The starting design is a nanobody that rests its three CDR loops against a mostly helical face of PatD, a heterocyst frequency control protein from Oscillatoriales.

The target's sequence is: MLTKEFHKAIAQFRQSLEKLQKTMVSDQSDVNQMTEAFGEVQTVFESRIMQLCDSDSQLQLQSYITETHKQMRLLGLDLRFLKASRHSATTRERLASMRDRISILIGYSTVVLDKTID

The starting binder's sequence is: EVQLVESGGGLVQPGGSLRLSCAASGRISSFDFMAWYRQAPGKGRELVAGILGKTYIVYADSVKGRFTISRDNAKNTLYLQMNSLRPEDTAVYYCAALKNFFGIDWKELPDAIDYWGQGTLVTVSS

Predicted starting complex, target first:
Amino acid sequence: MLTKEFHKAIAQFRQSLEKLQKTMVSDQSDVNQMTEAFGEVQTVFESRIMQLCDSDSQLQLQSYITETHKQMRLLGLDLRFLKASRHSATTRERLASMRDRISILIGYSTVVLDKTID
Amino acid sequence: EVQLVESGGGLVQPGGSLRLSCAASGRISSFDFMAWYRQAPGKGRELVAGILGKTYIVYADSVKGRFTISRDNAKNTLYLQMNSLRPEDTAVYYCAALKNFFGIDWKELPDAIDYWGQGTLVTVSS
């Protein structure tokens, strides 16, 4: 069962991910804007989502937290490699990987939110 | 076990439209992910459109603006409206369902799909 507090935290996290996604719409993505938006995503993740991991009530919520944590680590790594990238082909590949990972994270959050408190 | 049955395929002229249906024997609301895939001769299956949960929709770049995925939970049916069809859209179209999306990357699909339909052939030719 997803409590009202848990629902609010996950919705806030998804909103921050959507903001990050918007910084990556064009091929002329601004790395500074992406870094700032990612910082907000990371802050919400650490302050709200990671605080849910002591919940014992539902297996799917535990799977959400675990898999979201894994994807967040990989996204942070993607951003670091993007910032170090010096070739347009490598930059394009990193952006594509980041876009895919952000869509996965939004998807995870949406699946959990769609199973709202009954 | 869930069965998925596609219908609505056929022969259509370029620029035409088709609506594919996928009837499920179980509740489609129990799946984290439902999607349409297609397979052209000599190629692997590719994602055409998918729905994560109720509201998160993804499309392949090649079909954006032309195809619309939707679902009707009351009828246990997934739909694909295909407009402005092109010869390149010729393929067998498959309905796919996945119970649990957590731990799945887009790259691991379609290998992770739990249930596949039999496919319905769409041919776009004059």

Residues are numbered sequentially along each chain. In CDR1, Asp32 touches the target's Val111 and forms a salt bridge with its Lys115. In CDR2, Leu52 meets target Val111, Lys54 makes a backbone hydrogen bond to target Asp114, and Tyr56 covers target Ile106, Gly107 and Thr110. In CDR3, Phe101 and Phe102 lean on target Tyr108, Gly103 bonds to it through the backbone, and Trp106 lies against target Asp100, Ser103 and Ile104.

All structures and changes in binding here are computed, and none is confirmed by measurement. Each trial makes swaps in the best binder so far, called the template, and is compared with it.

Which way do Y56F, F101L and D105Y shift affinity? Sharply downward, by prediction. In the template, Tyr56 covers the target helix around Gly107, Phe101 meets target Tyr108, and Asp105 grazes target Ile104. The variant cannot be placed reliably, so contacts do not reveal which swap is costly.

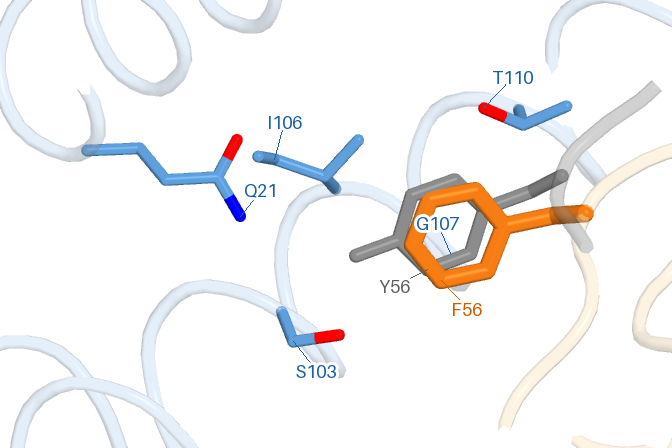
Y56F is shown with the old side chain gray, the new one orange, and target residues, including Ile106, Gly107 and Thr110, blue. Each close-up shows one of several predicted models, with close polar atoms joined by dashes; the text counts only contacts that most of the models share.

What does F102W do to complex formation? It is predicted to leave it about the same, so the template stays. The larger ring keeps the target's Ser63, Tyr64, Tyr108 and Val112, trading its Gln60 and Val111 for Glu67. Elsewhere CDR2 gains hydrogen bonds while CDR3 loses some, and these changes may cancel.

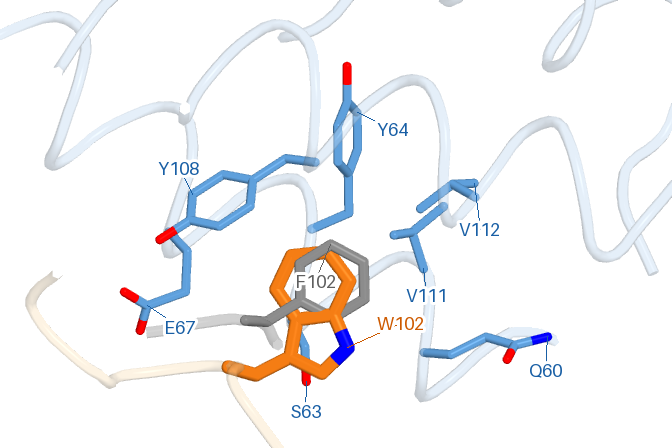
F102W is shown among target Ser63, Tyr64, Glu67, Tyr108 and Val112.

Will the target be bound less tightly after G103Y? Yes, much weaker binding is predicted. The binder's Gly103 makes a backbone hydrogen bond to target Tyr108, and with tyrosine there no dependable pose emerges. A bulky ring may not fit where the loop comes so close.

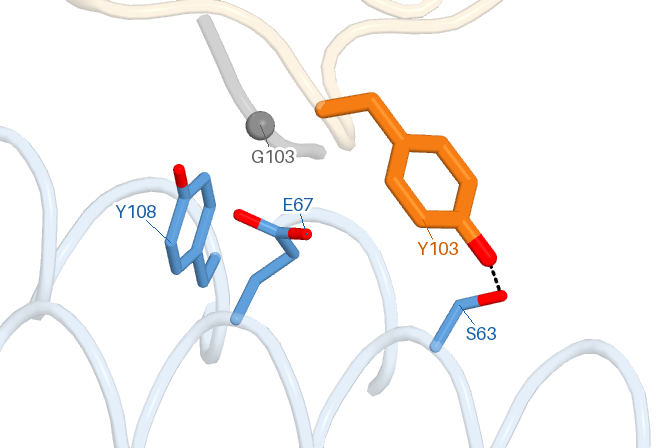
G103Y is shown beside target Ser63, Glu67 and Tyr108.

In which direction do L52Y, Y56F and W106S move affinity? Predicted affinity rises greatly, and this variant becomes the template. Tyr52 keeps the contact with target Val111 and adds its Gly107, while Phe56 keeps the old ring's partners and adds target Ser103. Ser106 gives up tryptophan's contacts, and the binder's Gly103 loses its hydrogen bond. Glycine leaves a helix surface open, so better cover around target Gly107 may explain the gain, though no single swap is isolated.

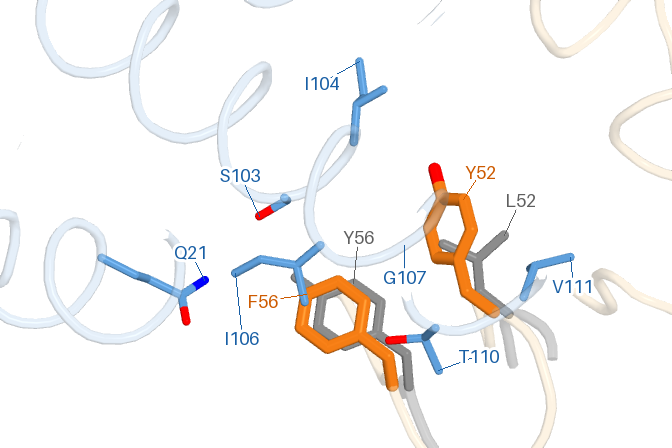
Y56F and L52Y are shown along target Ser103, Gly107, Thr110 and Val111.

How do Y52L, F56Y and E108H affect complex formation? It is predicted to be strongly disfavoured. Leu52 still reaches target Gly107 and Val111, but Tyr56 loses target Ser103 and Gly107 as the binder shifts. His108 forfeits the salt bridge that Glu108 makes with target Lys70. Either loss could matter.

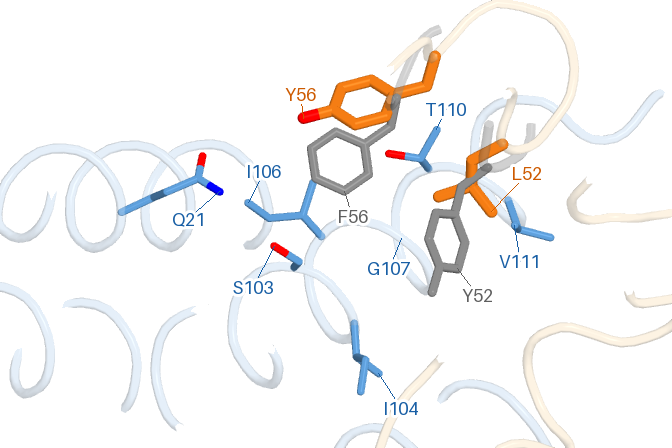
F56Y and Y52L are shown near target Ile106, Gly107, Thr110 and Val111.

Is the target held less tightly after Y52R, V58A and N100D? Yes, far less tightly in the prediction, and without a trustworthy pose. The template's Val58 and Asn100 only brush the target, whereas Tyr52 covers target Gly107 and Val111. Charged arginine plausibly suits that nonpolar patch poorly, but the other swaps may contribute.

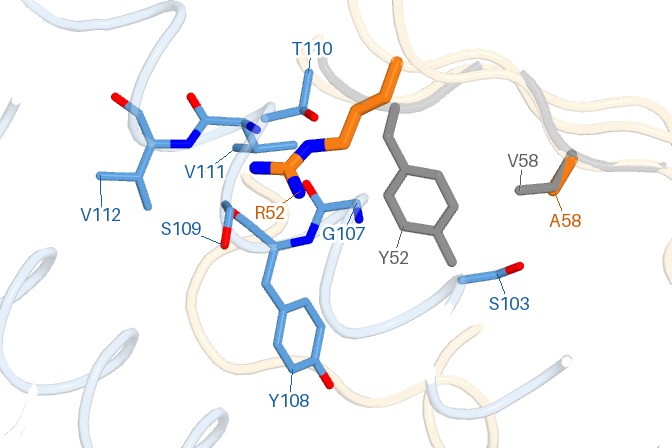
Y52R and V58A are laid onto the template's pose near target Ser103, Gly107 and Val111.

Where does Y52W take affinity? Steeply down, according to the prediction. Tyr52 sits on target Gly107 and Val111, while the tryptophan variant finds no convincing placement. Since this swap comes alone, an aromatic ring is evidently not enough here, and tryptophan may simply be too large.

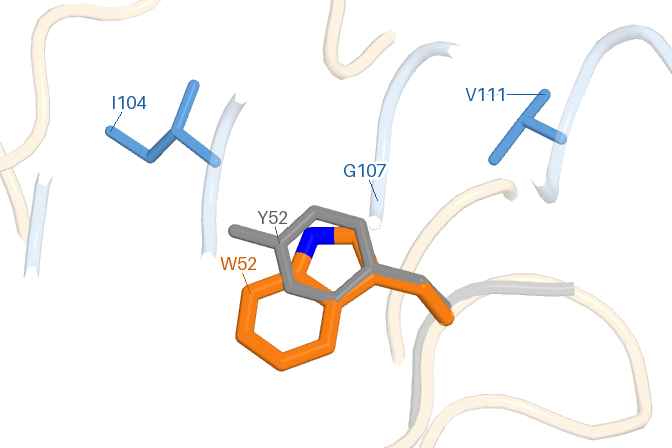
Y52W is shown beside target Ile104, Gly107 and Val111.

What happens to complex formation with G53H, K54H and F102M? It is predicted to be heavily disfavoured. In a shifted pose, His53 comes to rest on target Asp114, but His54 loses lysine's backbone hydrogen bond to that residue. Met102 keeps target Ser63, Tyr64 and Tyr108 while releasing Gln60, Val111 and Val112. Both loops may therefore be less well anchored.

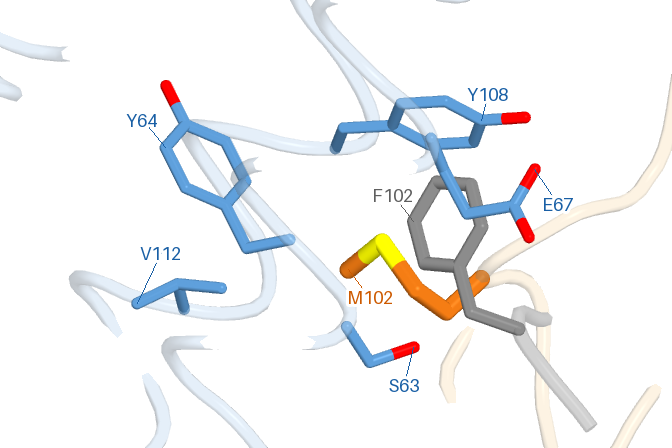
F102M is shown near target Ser63, Tyr64 and Tyr108, with the old binder laid onto the new pose.

Does S106W loosen the hold on the target? No, tighter binding is predicted, and the swap joins the template. Ser106 has no steady partner, whereas Trp106 lies against target Glu67, probably burying more surface. The binder's Phe101 also gains a backbone hydrogen bond to target Gln60, although its Phe102 leaves target Val111 and its Glu108 nears the like charge of target Glu67. Because restoring tryptophan helps, the earlier gain that accompanies W106S probably comes from the CDR2 swaps.

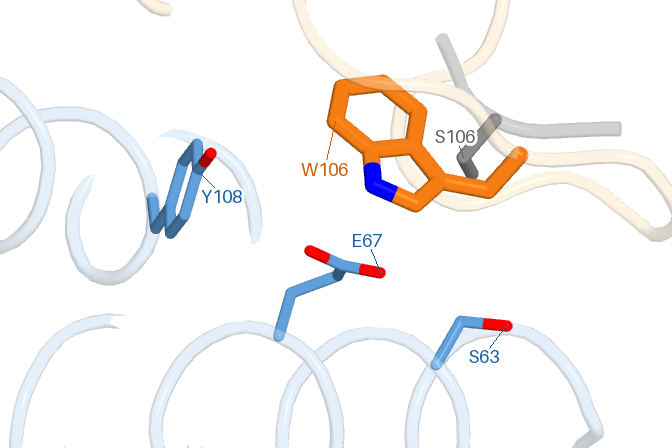
S106W is shown beside target Ser63, Glu67 and Tyr108.

Which way does affinity go with F56Y, I104Y and D105T? It is expected to fall a long way. The template's Phe56 spans target Ser103, Ile106, Gly107 and Thr110, while the binder's Ile104 and Asp105 hardly engage. With no reliable structure for the variant, the contacts leave this drop unexplained.

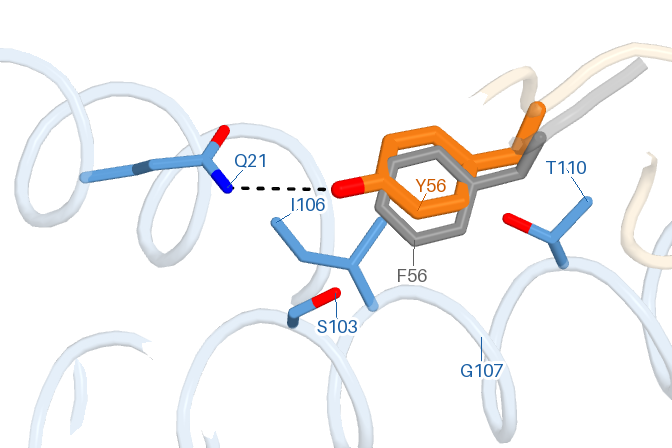
F56Y is shown against target Ser103, Ile106, Gly107 and Thr110.

How does complex formation respond to F102L, I104Y and D105T? It is predicted to be much less favourable. Leu102 lacks phenylalanine's reach to target Gln60 and Glu67, and Thr105, like the aspartate, has no lasting contact. The binder shifts, and its Gly103 and Tyr104 make backbone hydrogen bonds to target Tyr108. However, Phe56 slips off target Ser103 and Gly107 and Phe101 loses its bond to target Gln60, which may outweigh those gains.

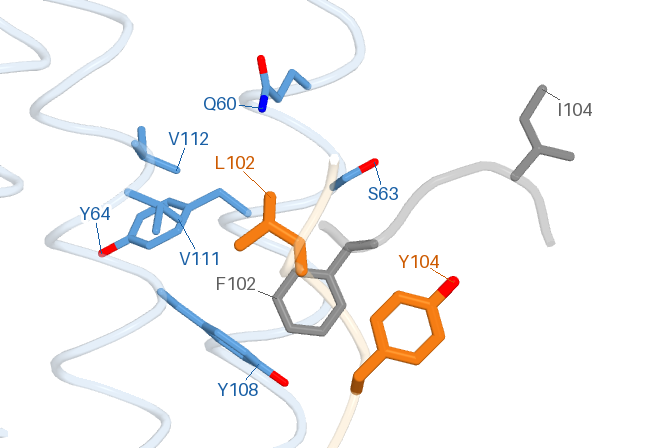
F102L and I104Y are shown near target Tyr64 and Tyr108, with the old binder laid onto the new pose.

Will binding be weaker after F56H, G103P and I104F? Yes, it is computed to be far weaker. His56 keeps the ring's packing and adds hydrogen bonds to target Ser103, Pro103 gains target Ser63, Glu67 and Tyr108, and Phe104 stays peripheral. Yet the binder's Phe102 loses target Tyr64, Glu67 and Tyr108. Rigid proline may distort the loop, so that the new contacts come at the expense of aromatic packing.

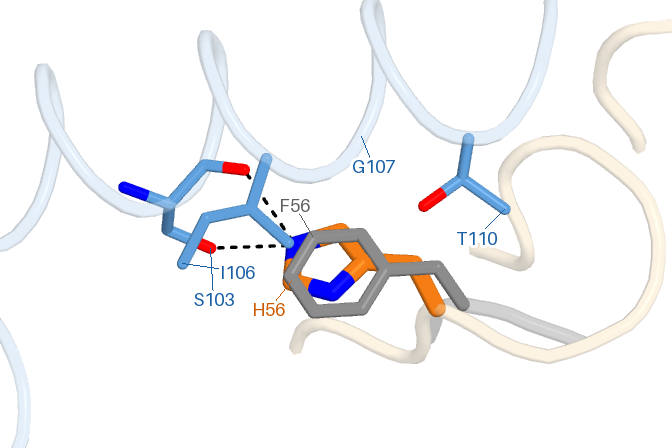
F56H is shown with target Ser103, Ile106, Gly107 and Thr110.

In which direction do F56Y, F102L and D111S push affinity? Strongly downward, by prediction. Tyr56 retains its packing and adds a hydrogen bond to target Gln21, while binder position 111 has no steady contact either way. Leu102 touches only target Val112 and Lys115, and its departure from the target's Tyr64 and Tyr108 is a plausible cause.

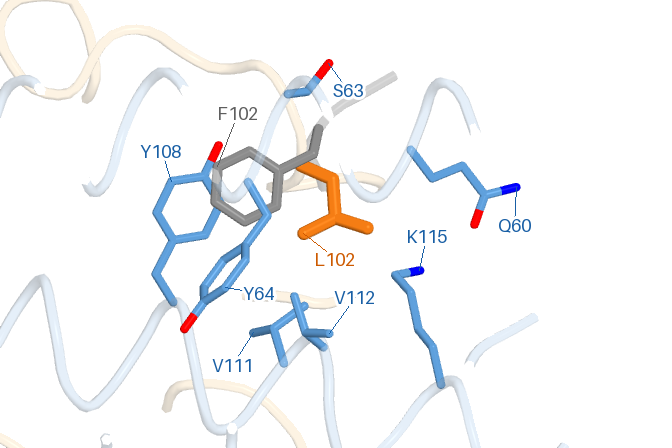
F102L is shown among target Tyr64, Tyr108, Val112 and Lys115.

What do F56Y, F102P and I104W mean for complex formation? It is predicted to be greatly disfavoured. Tyr56 again bonds to target Gln21, and Trp104 merely skims target Ser63. Pro102 makes a backbone hydrogen bond to that serine but loses all of phenylalanine's packing, probably a poor exchange on so hydrophobic a patch.

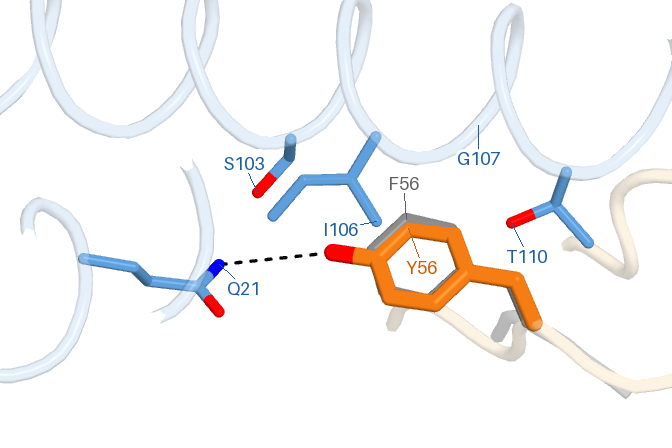
F56Y is shown beside target Gln21, Ser103, Ile106 and Thr110.

Is the target bound less tightly with K54N, F101I and F102S? Yes, a large loss is predicted, and no credible pose is found. The swaps replace Lys54, which holds target Asp114, and both rings that lean on target Tyr108. Removing so much nonpolar surface is a likely cause, though the effects cannot be separated.

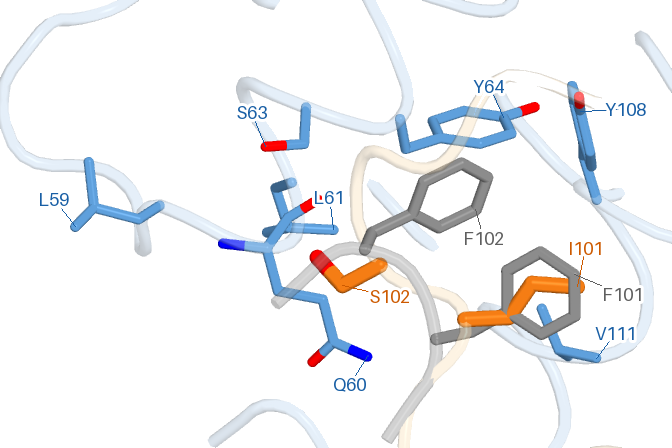
F102S and F101I are laid onto the template's pose near target Gln60, Tyr64 and Tyr108.

Which way do Y52V, F102L and I104Y shift affinity? Upward, by prediction, and the variant becomes the template. Val52 keeps target Gly107 but releases Val111, while Leu102 settles on target Ser63, Tyr64, Tyr108 and Val111. As the binder shifts, its Gly103 and Tyr104 make backbone hydrogen bonds to target Tyr108. Phe101 trades its bond to target Gln60 for packing on target Ile104 and Gly107, and Trp106 leaves target Glu67.

The same two CDR3 swaps fare badly alongside D105T. Here Phe56 keeps its contacts and Asp105 bonds to target Gln71, so the difference may lie in the smaller Val52, the retained aspartate, or both.

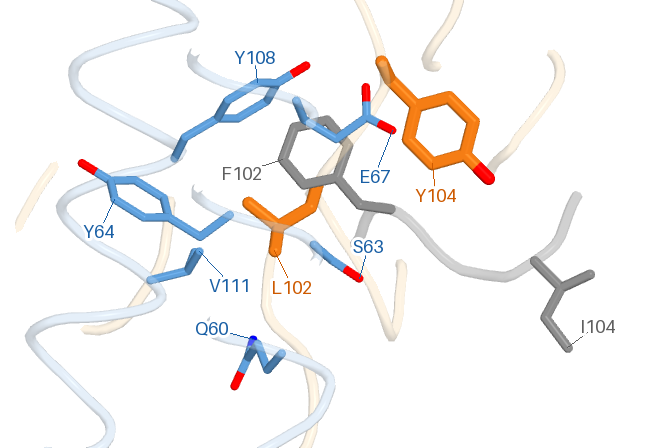
F102L and I104Y are shown near target Ser63, Tyr64, Tyr108 and Val111, with the old binder laid onto the new pose.

How do V52L, G53Y and K54H change complex formation? It is predicted to be strongly disfavoured. In the template, Val52 touches target Gly107, Gly53 passes close to target Val111 and Asp114, and Lys54 bonds to that aspartate. Added bulk may crowd this turn, but the variant's pose is too uncertain to tell.

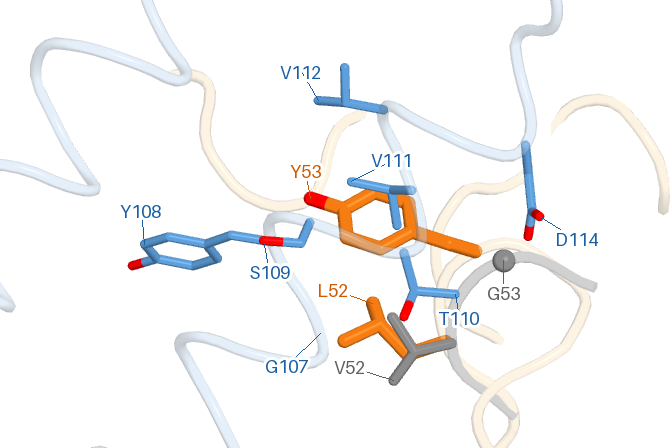
V52L and G53Y are laid onto the template's pose near target Gly107, Val111 and Asp114.

Will the target be held less tightly after F56W, G103N and D105N? Yes, much less tightly in the prediction. Trp56 loses target Thr110, Asn103 touches target Glu67 instead of bonding to target Tyr108, and Asn105 drops the bond to target Gln71. The binder's Trp106 also loses its bond to the backbone of target Asp100, suggesting that CDR3's hydrogen bonds depend on one another.

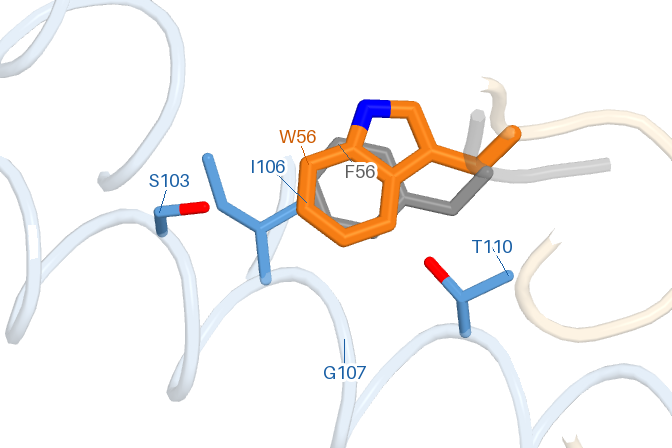
F56W is shown against target Ser103, Ile106, Gly107 and Thr110.

The best design overall is the template made by Y52V, F102L and I104Y. It differs from the start by L52V, Y56F, F102L and I104Y, and is predicted to bind far better, with a confidently modelled interface.

Its sequence is: EVQLVESGGGLVQPGGSLRLSCAASGRISSFDFMAWYRQAPGKGRELVAGIVGKTFIVYADSVKGRFTISRDNAKNTLYLQMNSLRPEDTAVYYCAALKNFLGYDWKELPDAIDYWGQGTLVTVSS

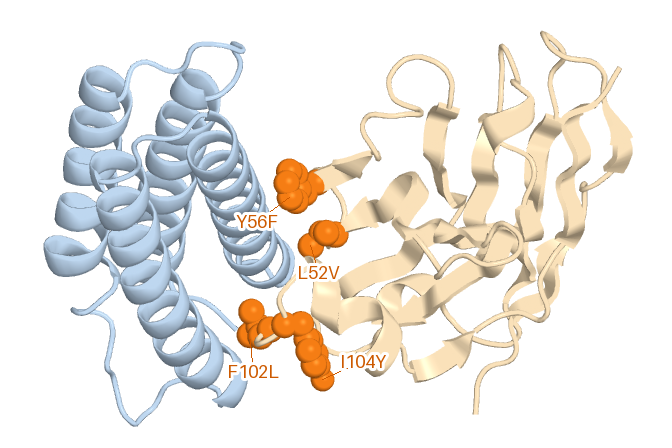
The final complex is shown with the target pale blue, the binder pale orange, and side chains that differ from the start as orange spheres.

The predictions favour a binder that covers the target helix around Gly107, Tyr108 and Val111 with nonpolar side chains. In CDR2 this means phenylalanine at 56 and, depending on the accompanying CDR3, valine or tyrosine at 52. In CDR3 it means phenylalanine at 101, tryptophan at 106, and a hydrophobic residue at 102 that stays against target Tyr64 and Tyr108. Phenylalanine and tryptophan serve about equally at 102, while leucine succeeds in only one of the combinations tried. Polar contacts surround this core: binder Asp32 pairs with target Lys115, Lys54 with target Asp114, Asp105 with target Gln71, and the backbone at 103 and 104 with target Tyr108.

The clearest things to avoid in the binder are tryptophan at 52 and tyrosine at 103, each predicted to be very costly on its own. Variants that replace Gly53, Lys54, Phe56, Phe101 or Asp105 also fare poorly, but always with other swaps present, so the case for keeping each of those residues is less certain.